The binder covers a long, largely hydrophobic stretch of helical surface on its target, a phasin domain-containing protein from Gammaproteobacteria. Aromatic and aliphatic side chains dominate this surface, with a few polar groups among them.

Target sequence: MENQIIDQLTAATSKSYETMKDLGDINTSALRKITDLQFNFITKNVESGIEQANSLNSKKDAKDIFASSAEFVSDYNEKIIDFTSQTVEILNQSRDEATSLFEKAIATKAAPAKKPAKAKAKTAKPAARKAARKAA

Starting design, an 86-residue minibinder: SPSSSLLVQVFLFIAGIALIVLTEVLKVLERPEVVVEIASIVKEAMHSAGRSVAERTDDPEEREEVEAGVREFDEAVDQAVRDKLS

Here is the predicted structure of the unmutated complex.
């Protein structure tokens, strides 16, 4: 259990670092803050998730199990939203570095043939489907 | 677009973290039907998030990258369920 978590944290940290380096120069402070945030998120949410899973294991009524499963997913989504918000805040605090990353990303588009979205894929997207579900 | 590329990278990063957490939680669940139900709900949530990101992505290559990430997430979740229930 602990060794697997350490390996997973190491892999996620390496992928995050590689991604940020590929997009350009990033302030070392911002990268450290995101890495710390990542470890904290994983540790807290594994612990919370295990506690909720133990609660599900103790339930006997199918209706209670369904309700608790929905609560688990809702709680998890909330924590992902918090993590995303905190990551965005760190990037905003490193605004000069983000601007430099943007300029470097533009410069690299000359090598890859990245294009605007194709017209046929543009609005067939189920945005109306998402809105209909939201309106309920 | 640079803002689109960042959104895609953040989405794929978050999906990887979510998979790590889910995999650890599935190890603790004792009932096969609960394991399958949780995995199904999480996959549906990731599909919904992926569609939202893809709608905001102009570049076809970036859109494909999002869709591929969702497929990889599905496959990894399915594998985690198989490993748990084997």
């Amino acid at each position: 259990m602990e060794n697997q978590i350490i390996d997973q944290l190491t892999a996620a940290t390496s992928k995050s670092y590689e991604t940020m380096k590929d997009l350009g120069d990033i302030n070392t402070s911002a990268l450290r803050k995101i890495t710390d945030l990542q470890f904290n998120f994983i540790t807290k949410n594994v612990e919370s998730g295990i506690e909720q899973a133990n609660s599900l294991n103790s339930k006997k009524d199918a209706k209670d199990i369904f309700a608790s499963s929905a609560e688990f997913v809702s709680d998890y989504n909330e924590k992902i939203i918090d993590f995303t918000s905190q990551t965005v805040e760190i990037l905003n605090q490193s605004r000069d570095e983000a601007t430099s990353l943007f300029e470097k990303a533009i410069a690299t588009k000359a090598a890859p043939a990245k294009k605007p979205a194709k017209a046929k894929a543009k609005t067939a997207k189920p945005a109306a489907r998402k809105a209909a579900r939201k309106a309920a | 677009s640079p803002s689109s590329s960042l959104l895609v990278q953040v989405f794929l990063f978050i999906a990887g973290i979510a998979l790590i957490v889910l995999t650890e939680v599935l190890k603790v669940l004792e009932r096969p039907e609960v394991v399958v139900e949780i995995a199904s709900i999480v996959k549906e949530a990731m599909h919904s998030a992926g569609r939202s990101v893809a709608e905001r992505t102009d570049d076809p290559e970036e859109r494909e990258e999002v869709e591929a990430g969702v497929r990889e997430f599905d496959e990894a979740v399915d594998q985690a369920v198989r490993d748990k229930l084997s």

The binder's first helix lies along target residues that include F41, V46, Y76 and F83. The loop after it meets the target's L56, N57 and K59, and the second helix covers the target's F66 to V73. All structures and effects described here come from computation, and none was measured in an experiment.

## Mutant 1: I17Y and L29H

The binder's I17, in the first helix, rests against the target's Q38, F41 and I42, while L29, in the loop, touches the target's A53 and L56. With both replaced, predicted affinity decreases, and the starting design stays. The mutant cannot be placed reliably on the target, so one can only suspect that a rigid, more polar ring fits poorly at one or both sites.

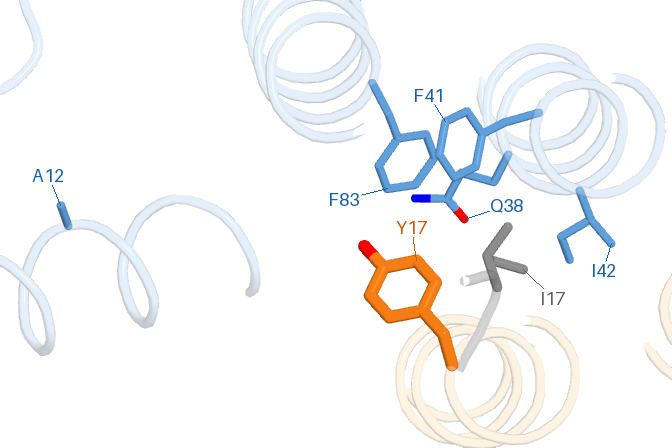
I17Y, with the old side chain in gray, the new one in orange, and target residues A12, Q38, F41, I42 and F83 in blue. In every panel, a dashed line is a polar contact in that particular model; the discussion ignores those that don't recur across predictions.

## Mutant 2: R63Y

R63 lies in the binder's third helix and has no stable contact with the target. The predicted effect of tyrosine is neutral, and the mutation is not kept. Y63 finds no steady partner either, which probably explains the indifference, although the binder's L6 picks up the target's L23.

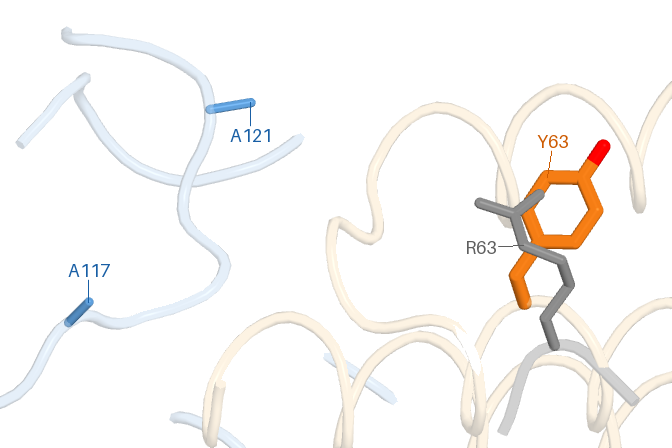
R63Y with target residues A117 and A121.

## Mutant 3: F13Y and I20S

In the first helix, F13 contacts the target's S16 and Q38, and I20 grazes the target's Q8 and A12. The predicted effect is negative, so the pair is dropped. No dependable binding arrangement emerges. Both mutations make the helix more polar, which may weaken its hydrophobic packing.

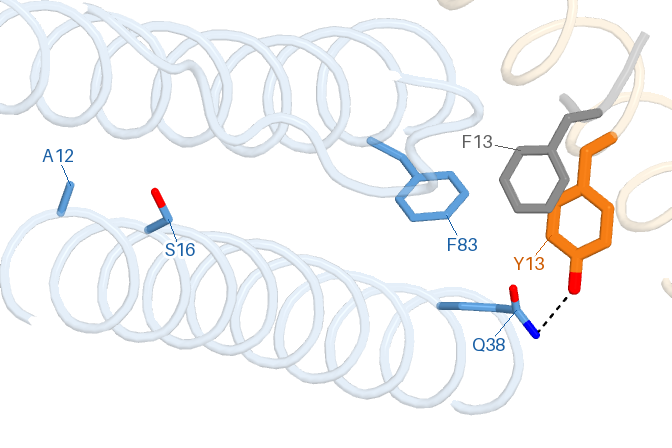
F13Y with target residues A12, S16, Q38 and F83.

## Mutant 4: I20L and E24D

Here the lightly engaged I20 changes along with E24, which lies against the target's V46. Predicted affinity decreases, leaving the starting design in place. The modelled complex is too uncertain to show new contacts. Aspartate is shorter than glutamate and less suited to a helix, but its effect cannot be separated from that of the leucine.

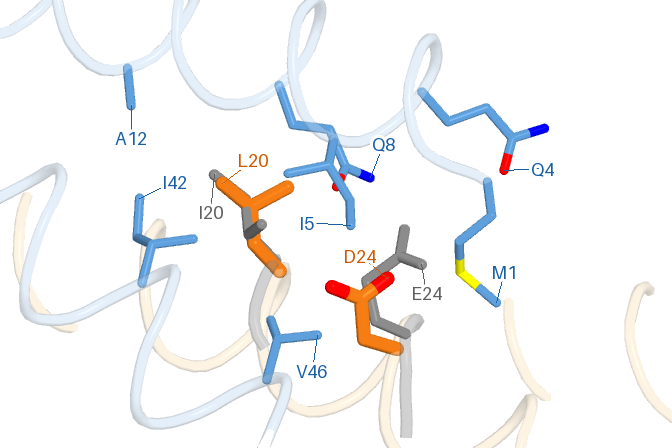
E24D and I20L, laid onto the earlier design's pose, with target residues including Q8, A12, I42 and V46.

## Mutant 5: A54K

A54, in the binder's second helix, makes no lasting contact with the target. Predicted affinity is essentially unchanged, and alanine is retained. The lysine also stays out of the interface, so its charge presumably has little to act on.

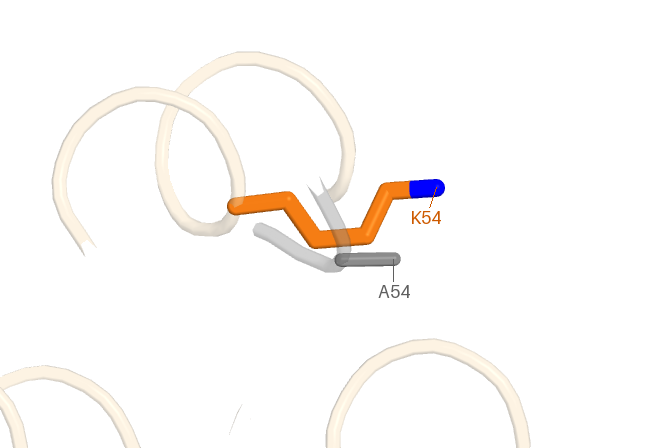
A54K, with no target residue near enough to draw.

## Mutant 6: V25I

V25, in the first helix, sits against the target's G49 and F72. Predicted affinity increases greatly, making this the best design so far. I25 keeps the same partners, but the binder shifts: its F13, A18 and V21 gain the target's I34, I80 and F41, respectively, while its E37 and I38 lose the target's F66 and S69. Glycine has no side chain, so G49 probably leaves a hollow that isoleucine's extra carbon fills more completely.

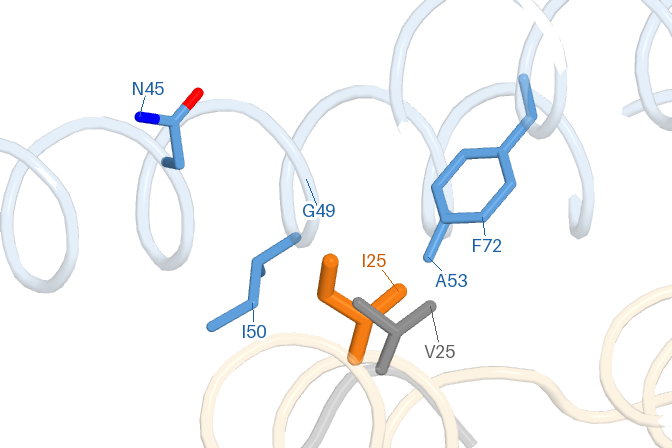
V25I with target residues N45, G49, I50, A53 and F72.

## Mutant 7: I17M and A49Q

With V25I carried forward, I17 touches the target's Q38, F41, I42 and F83, while A49 in the second helix has no steady partner. The pair has a negative predicted effect and is set aside. M17 reaches the same residues and Q49 brushes the target's I80, but the binder's L22 loses the target's Y76. Flexible methionine may fill the site less snugly, though the glutamine could also be responsible.

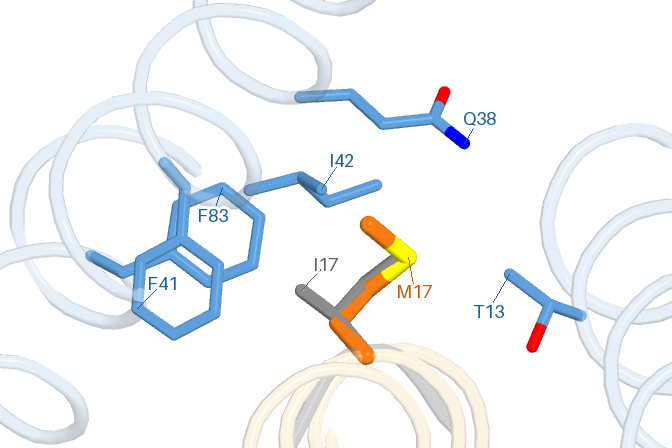
I17M with target residues T13, Q38, F41, I42 and F83.

## Mutant 8: E37I and I41L

Both positions are in the second helix, where E37 now lacks a stable contact and I41 touches the target's V73. The predicted effect is positive, and both mutations join the best design so far. I37 meets the target's F66, and L41 spans the target's A70 and V73. Nearby, the binder's I38 regains the target's S69, and its V42 gains the target's V73. A hydrocarbon side chain plausibly suits the F66 ring better than a carboxylate, but either mutation could supply the gain.

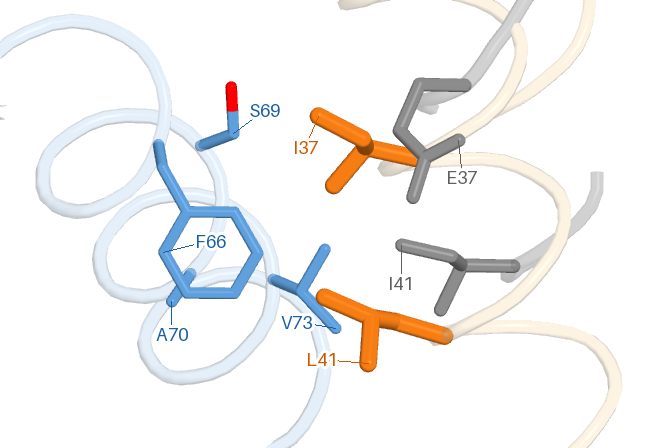
E37I and I41L with target residues F66, S69, A70 and V73.

## Mutant 9: I17M and A49Q

This pair returns on the updated design, where I17 still contacts the target's Q38, F41, I42 and F83 and A49 remains free. Predicted affinity decreases, and neither mutation is kept. M17 holds the same partners and Q49 skims the target's N77 and I80, but the binder moves and its Q9 loses the target's L23. The revised second helix apparently does not rescue the combination.

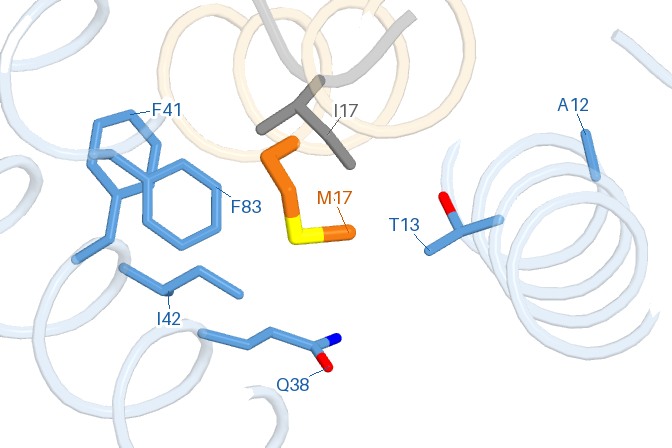
I17M with target residues A12, T13, Q38, F41, I42 and F83.

## Mutant 10: I17M and S48R

The same I17 mutation now accompanies a change at S48, a second-helix residue without a steady target contact. The predicted effect is negative, and the pair is discarded. M17 adds the target's A12, R48 stays unengaged, and the binder shifts, bringing its L6 onto the target's L91. Methionine is common to three unfavorable mutants, which suggests that the site prefers branched isoleucine, although I17M is never tested alone.

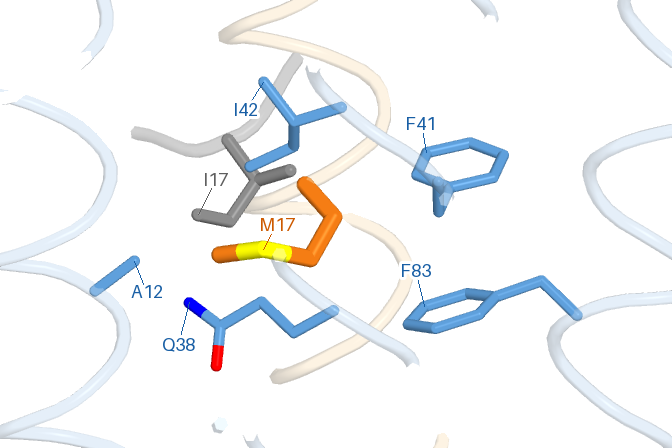
I17M with target residues A12, Q38, F41, I42 and F83.

## Mutant 11: V21E and L41T

V21, in the first helix, nestles among the target's F41, I42, N45, V46 and Y76, and the binder's L41 covers the target's A70 and V73. Predicted affinity decreases sharply, so both residues stay. No trustworthy placement is found for the mutant. Burying a charge at position 21 is likely to be costly, and threonine at 41 offers less hydrophobic surface.

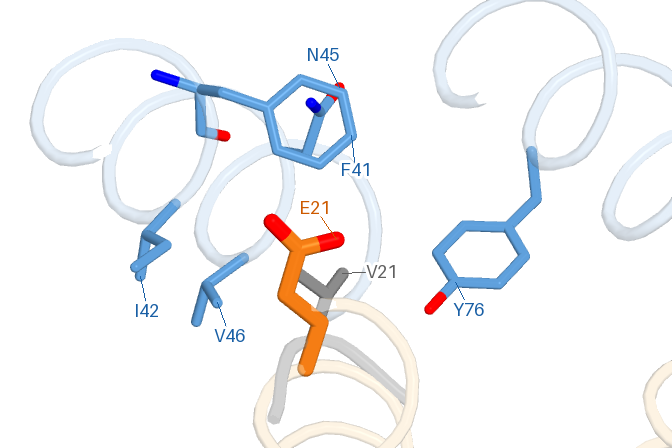
V21E with target residues F41, I42, N45, V46 and Y76.

## Mutant 12: S52R

S52, in the second helix, has no consistent contact with the target. The predicted effect is strongly negative, and serine is retained. R52 reaches the target's I81, while the binder's L6 and Q9 both lose the target's L23. A long, charged side chain beside a hydrophobic residue may disturb the fit, but these contacts do not fully explain so large a drop.

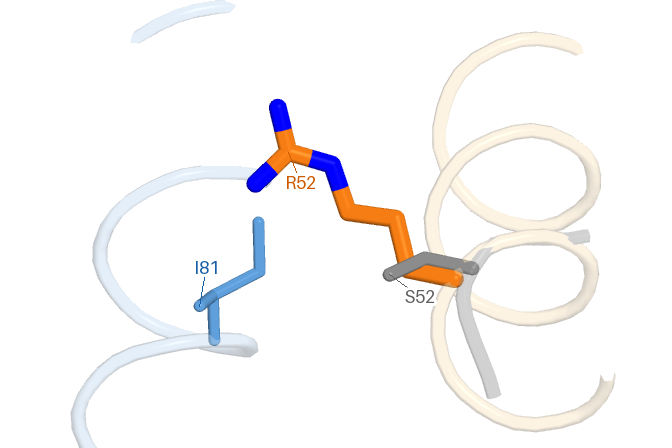
S52R with target residue I81, the old binder laid onto the new pose.

## Mutant 13: I14T and A18S

In the first helix, I14 lies on the target's F83 and T84, while A18 touches the target's I80 and makes a backbone hydrogen bond to its Y76. Predicted affinity decreases, and the pair is left behind. T14 contacts the target's I80 and F83 and hydrogen-bonds to T84; S18 keeps the backbone bond and leans on Y76. The binder's V10 gains contacts, while its Q9, R31 and V42 lose some. The new hydrogen bond may not repay the cost of removing hydroxyl groups from water.

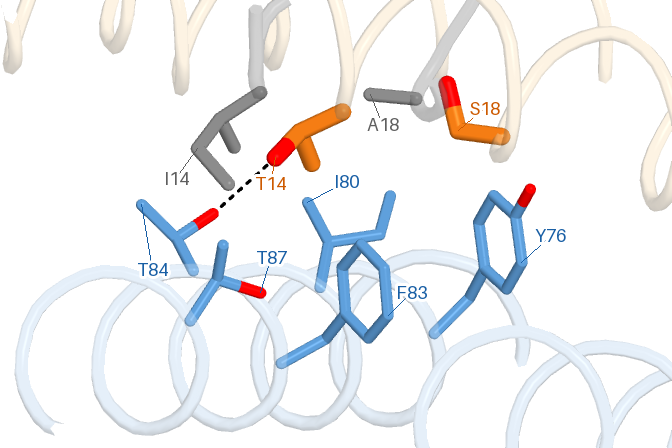
I14T and A18S with target residues Y76, I80, F83, T84 and T87.

## Mutant 14: I20D and V42I

The binder's I20 now contacts the target's Q8, A12 and I42, and its V42, in the second helix, touches the target's V73 and Y76. Predicted affinity increases, and this becomes the best design so far. D20 has no stable partner, while the binder's new I42 keeps those of valine. In the first helix, L6 gains the target's L91 and V10 gains the target's T84 and T87, as contacts with the target's S16 and L23 disappear. Fuller packing at position 42 may help, as may release from the target's N-terminal region; the pair does not distinguish them.

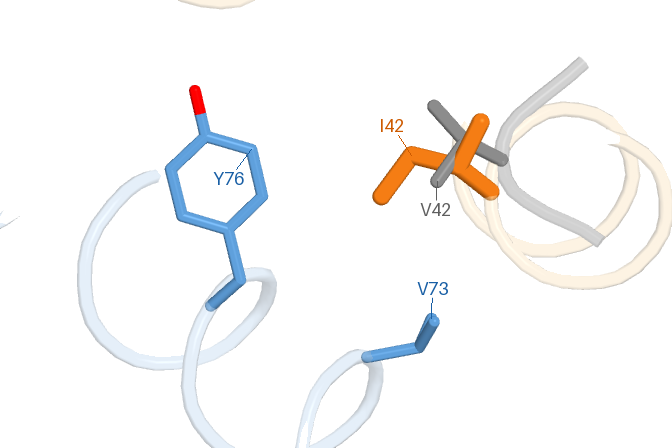
V42I with target residues V73 and Y76.

## Mutant 15: L29M

The loop residue L29 rests on the target's A53 and L56. Methionine has a negative predicted effect, so leucine stays. M29 keeps A53 but loses L56, although the binder's A18 gains packing against the target's Y76. Leucine's forked end seems better shaped to bridge both target residues.

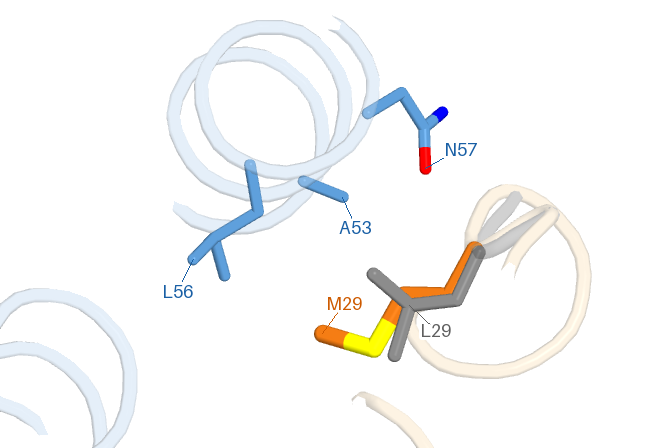
L29M with target residues A53, L56 and N57.

## Mutant 16: F13I and R31T

By now the binder's F13 only grazes the target's I34, Q38 and F83, while R31, in the loop, hydrogen-bonds to the backbone of the target's K59. A large decrease in predicted affinity rules the pair out. I13 makes no steady contact, and T31 loses the bond, merely brushing the target's N57. Threonine is probably too short to secure the loop, though losing the aromatic ring may matter too.

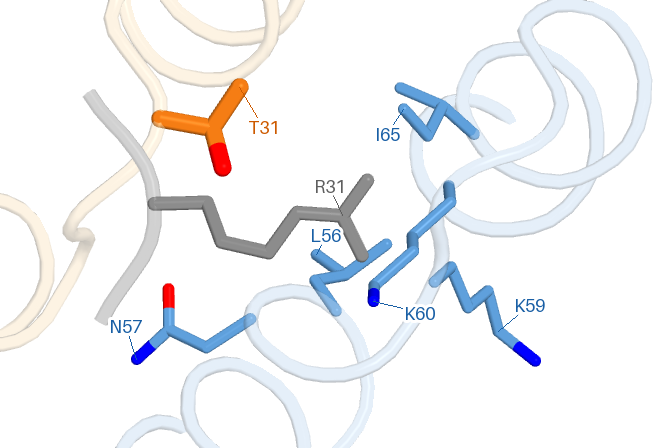
R31T with target residues L56, N57, K59, K60 and I65.

## Mutant 17: D20I and L29I

The binder's D20, which has no steady partner, reverts to isoleucine, and L29, on the target's A53 and L56, changes its branching. The predicted effect is negative, and neither mutation is adopted. I20 touches the target's I42, while I29 holds only A53. The binder's F13 and E24 gain contacts, but its L6 loses the target's L91 and its V10 loses the target's T84 and T87. The loss of L56 echoes L29M and is a plausible cause, though the reversion may contribute.

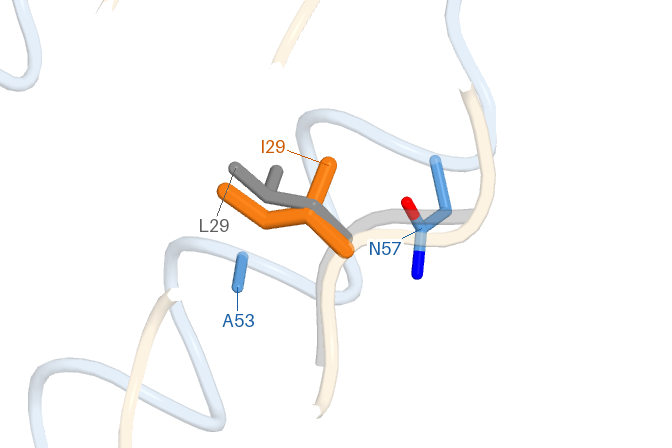
L29I with target residues A53 and N57, the old binder laid onto the new pose.

## What the target wants

The best design overall is mutant 14, which carries I20D, V25I, E37I, I41L and V42I. Its predicted affinity is far above that of the start, and its interface is modelled with confidence.

Final sequence: SPSSSLLVQVFLFIAGIALDVLTEILKVLERPEVVVIIASLIKEAMHSAGRSVAERTDDPEEREEVEAGVREFDEAVDQAVRDKLS

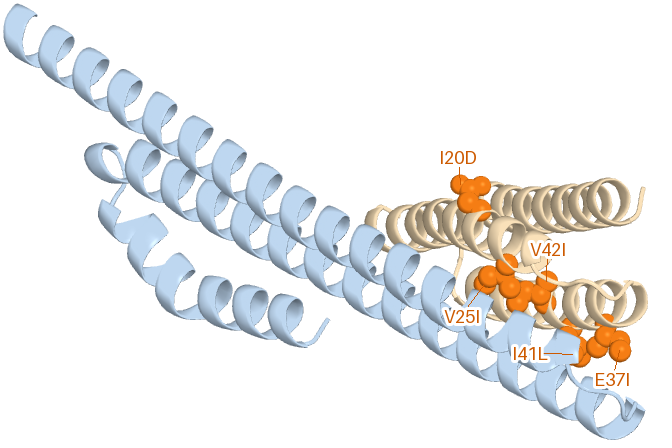
The final complex, with the target in pale blue, the binder in pale orange, and side chains that differ from the start as orange spheres.

The predictions favor a continuous aliphatic face across two binder helices. In the first, L6, V10 and I14 cover the target from F83 to L91, I17 and V21 sit around the target's F41 and I42, and small A18 lies by its Y76 and I80. The clearest single gain is isoleucine at position 25, opposite the target's G49 and F72. In the second helix, branched hydrophobic residues at 37, 38, 41 and 42 suit the target's surface from F66 to Y76, although the gains there come from paired mutations.

Around the loop, the predictions favor leucine at 29 to reach the target's L56, and probably arginine at 31 to bond with the backbone of the target's K59. The binder's V28 and E30 add backbone hydrogen bonds to the target's N57. Position 20 need not be hydrophobic.

The predictions argue against methionine at 29 and arginine at 52 and, less directly, against polar or charged residues at 14, 18, 21 and 41 or replacements for F13 and I17. Overall, they favor modest increases in branched hydrophobic bulk where the binder already lies against the target.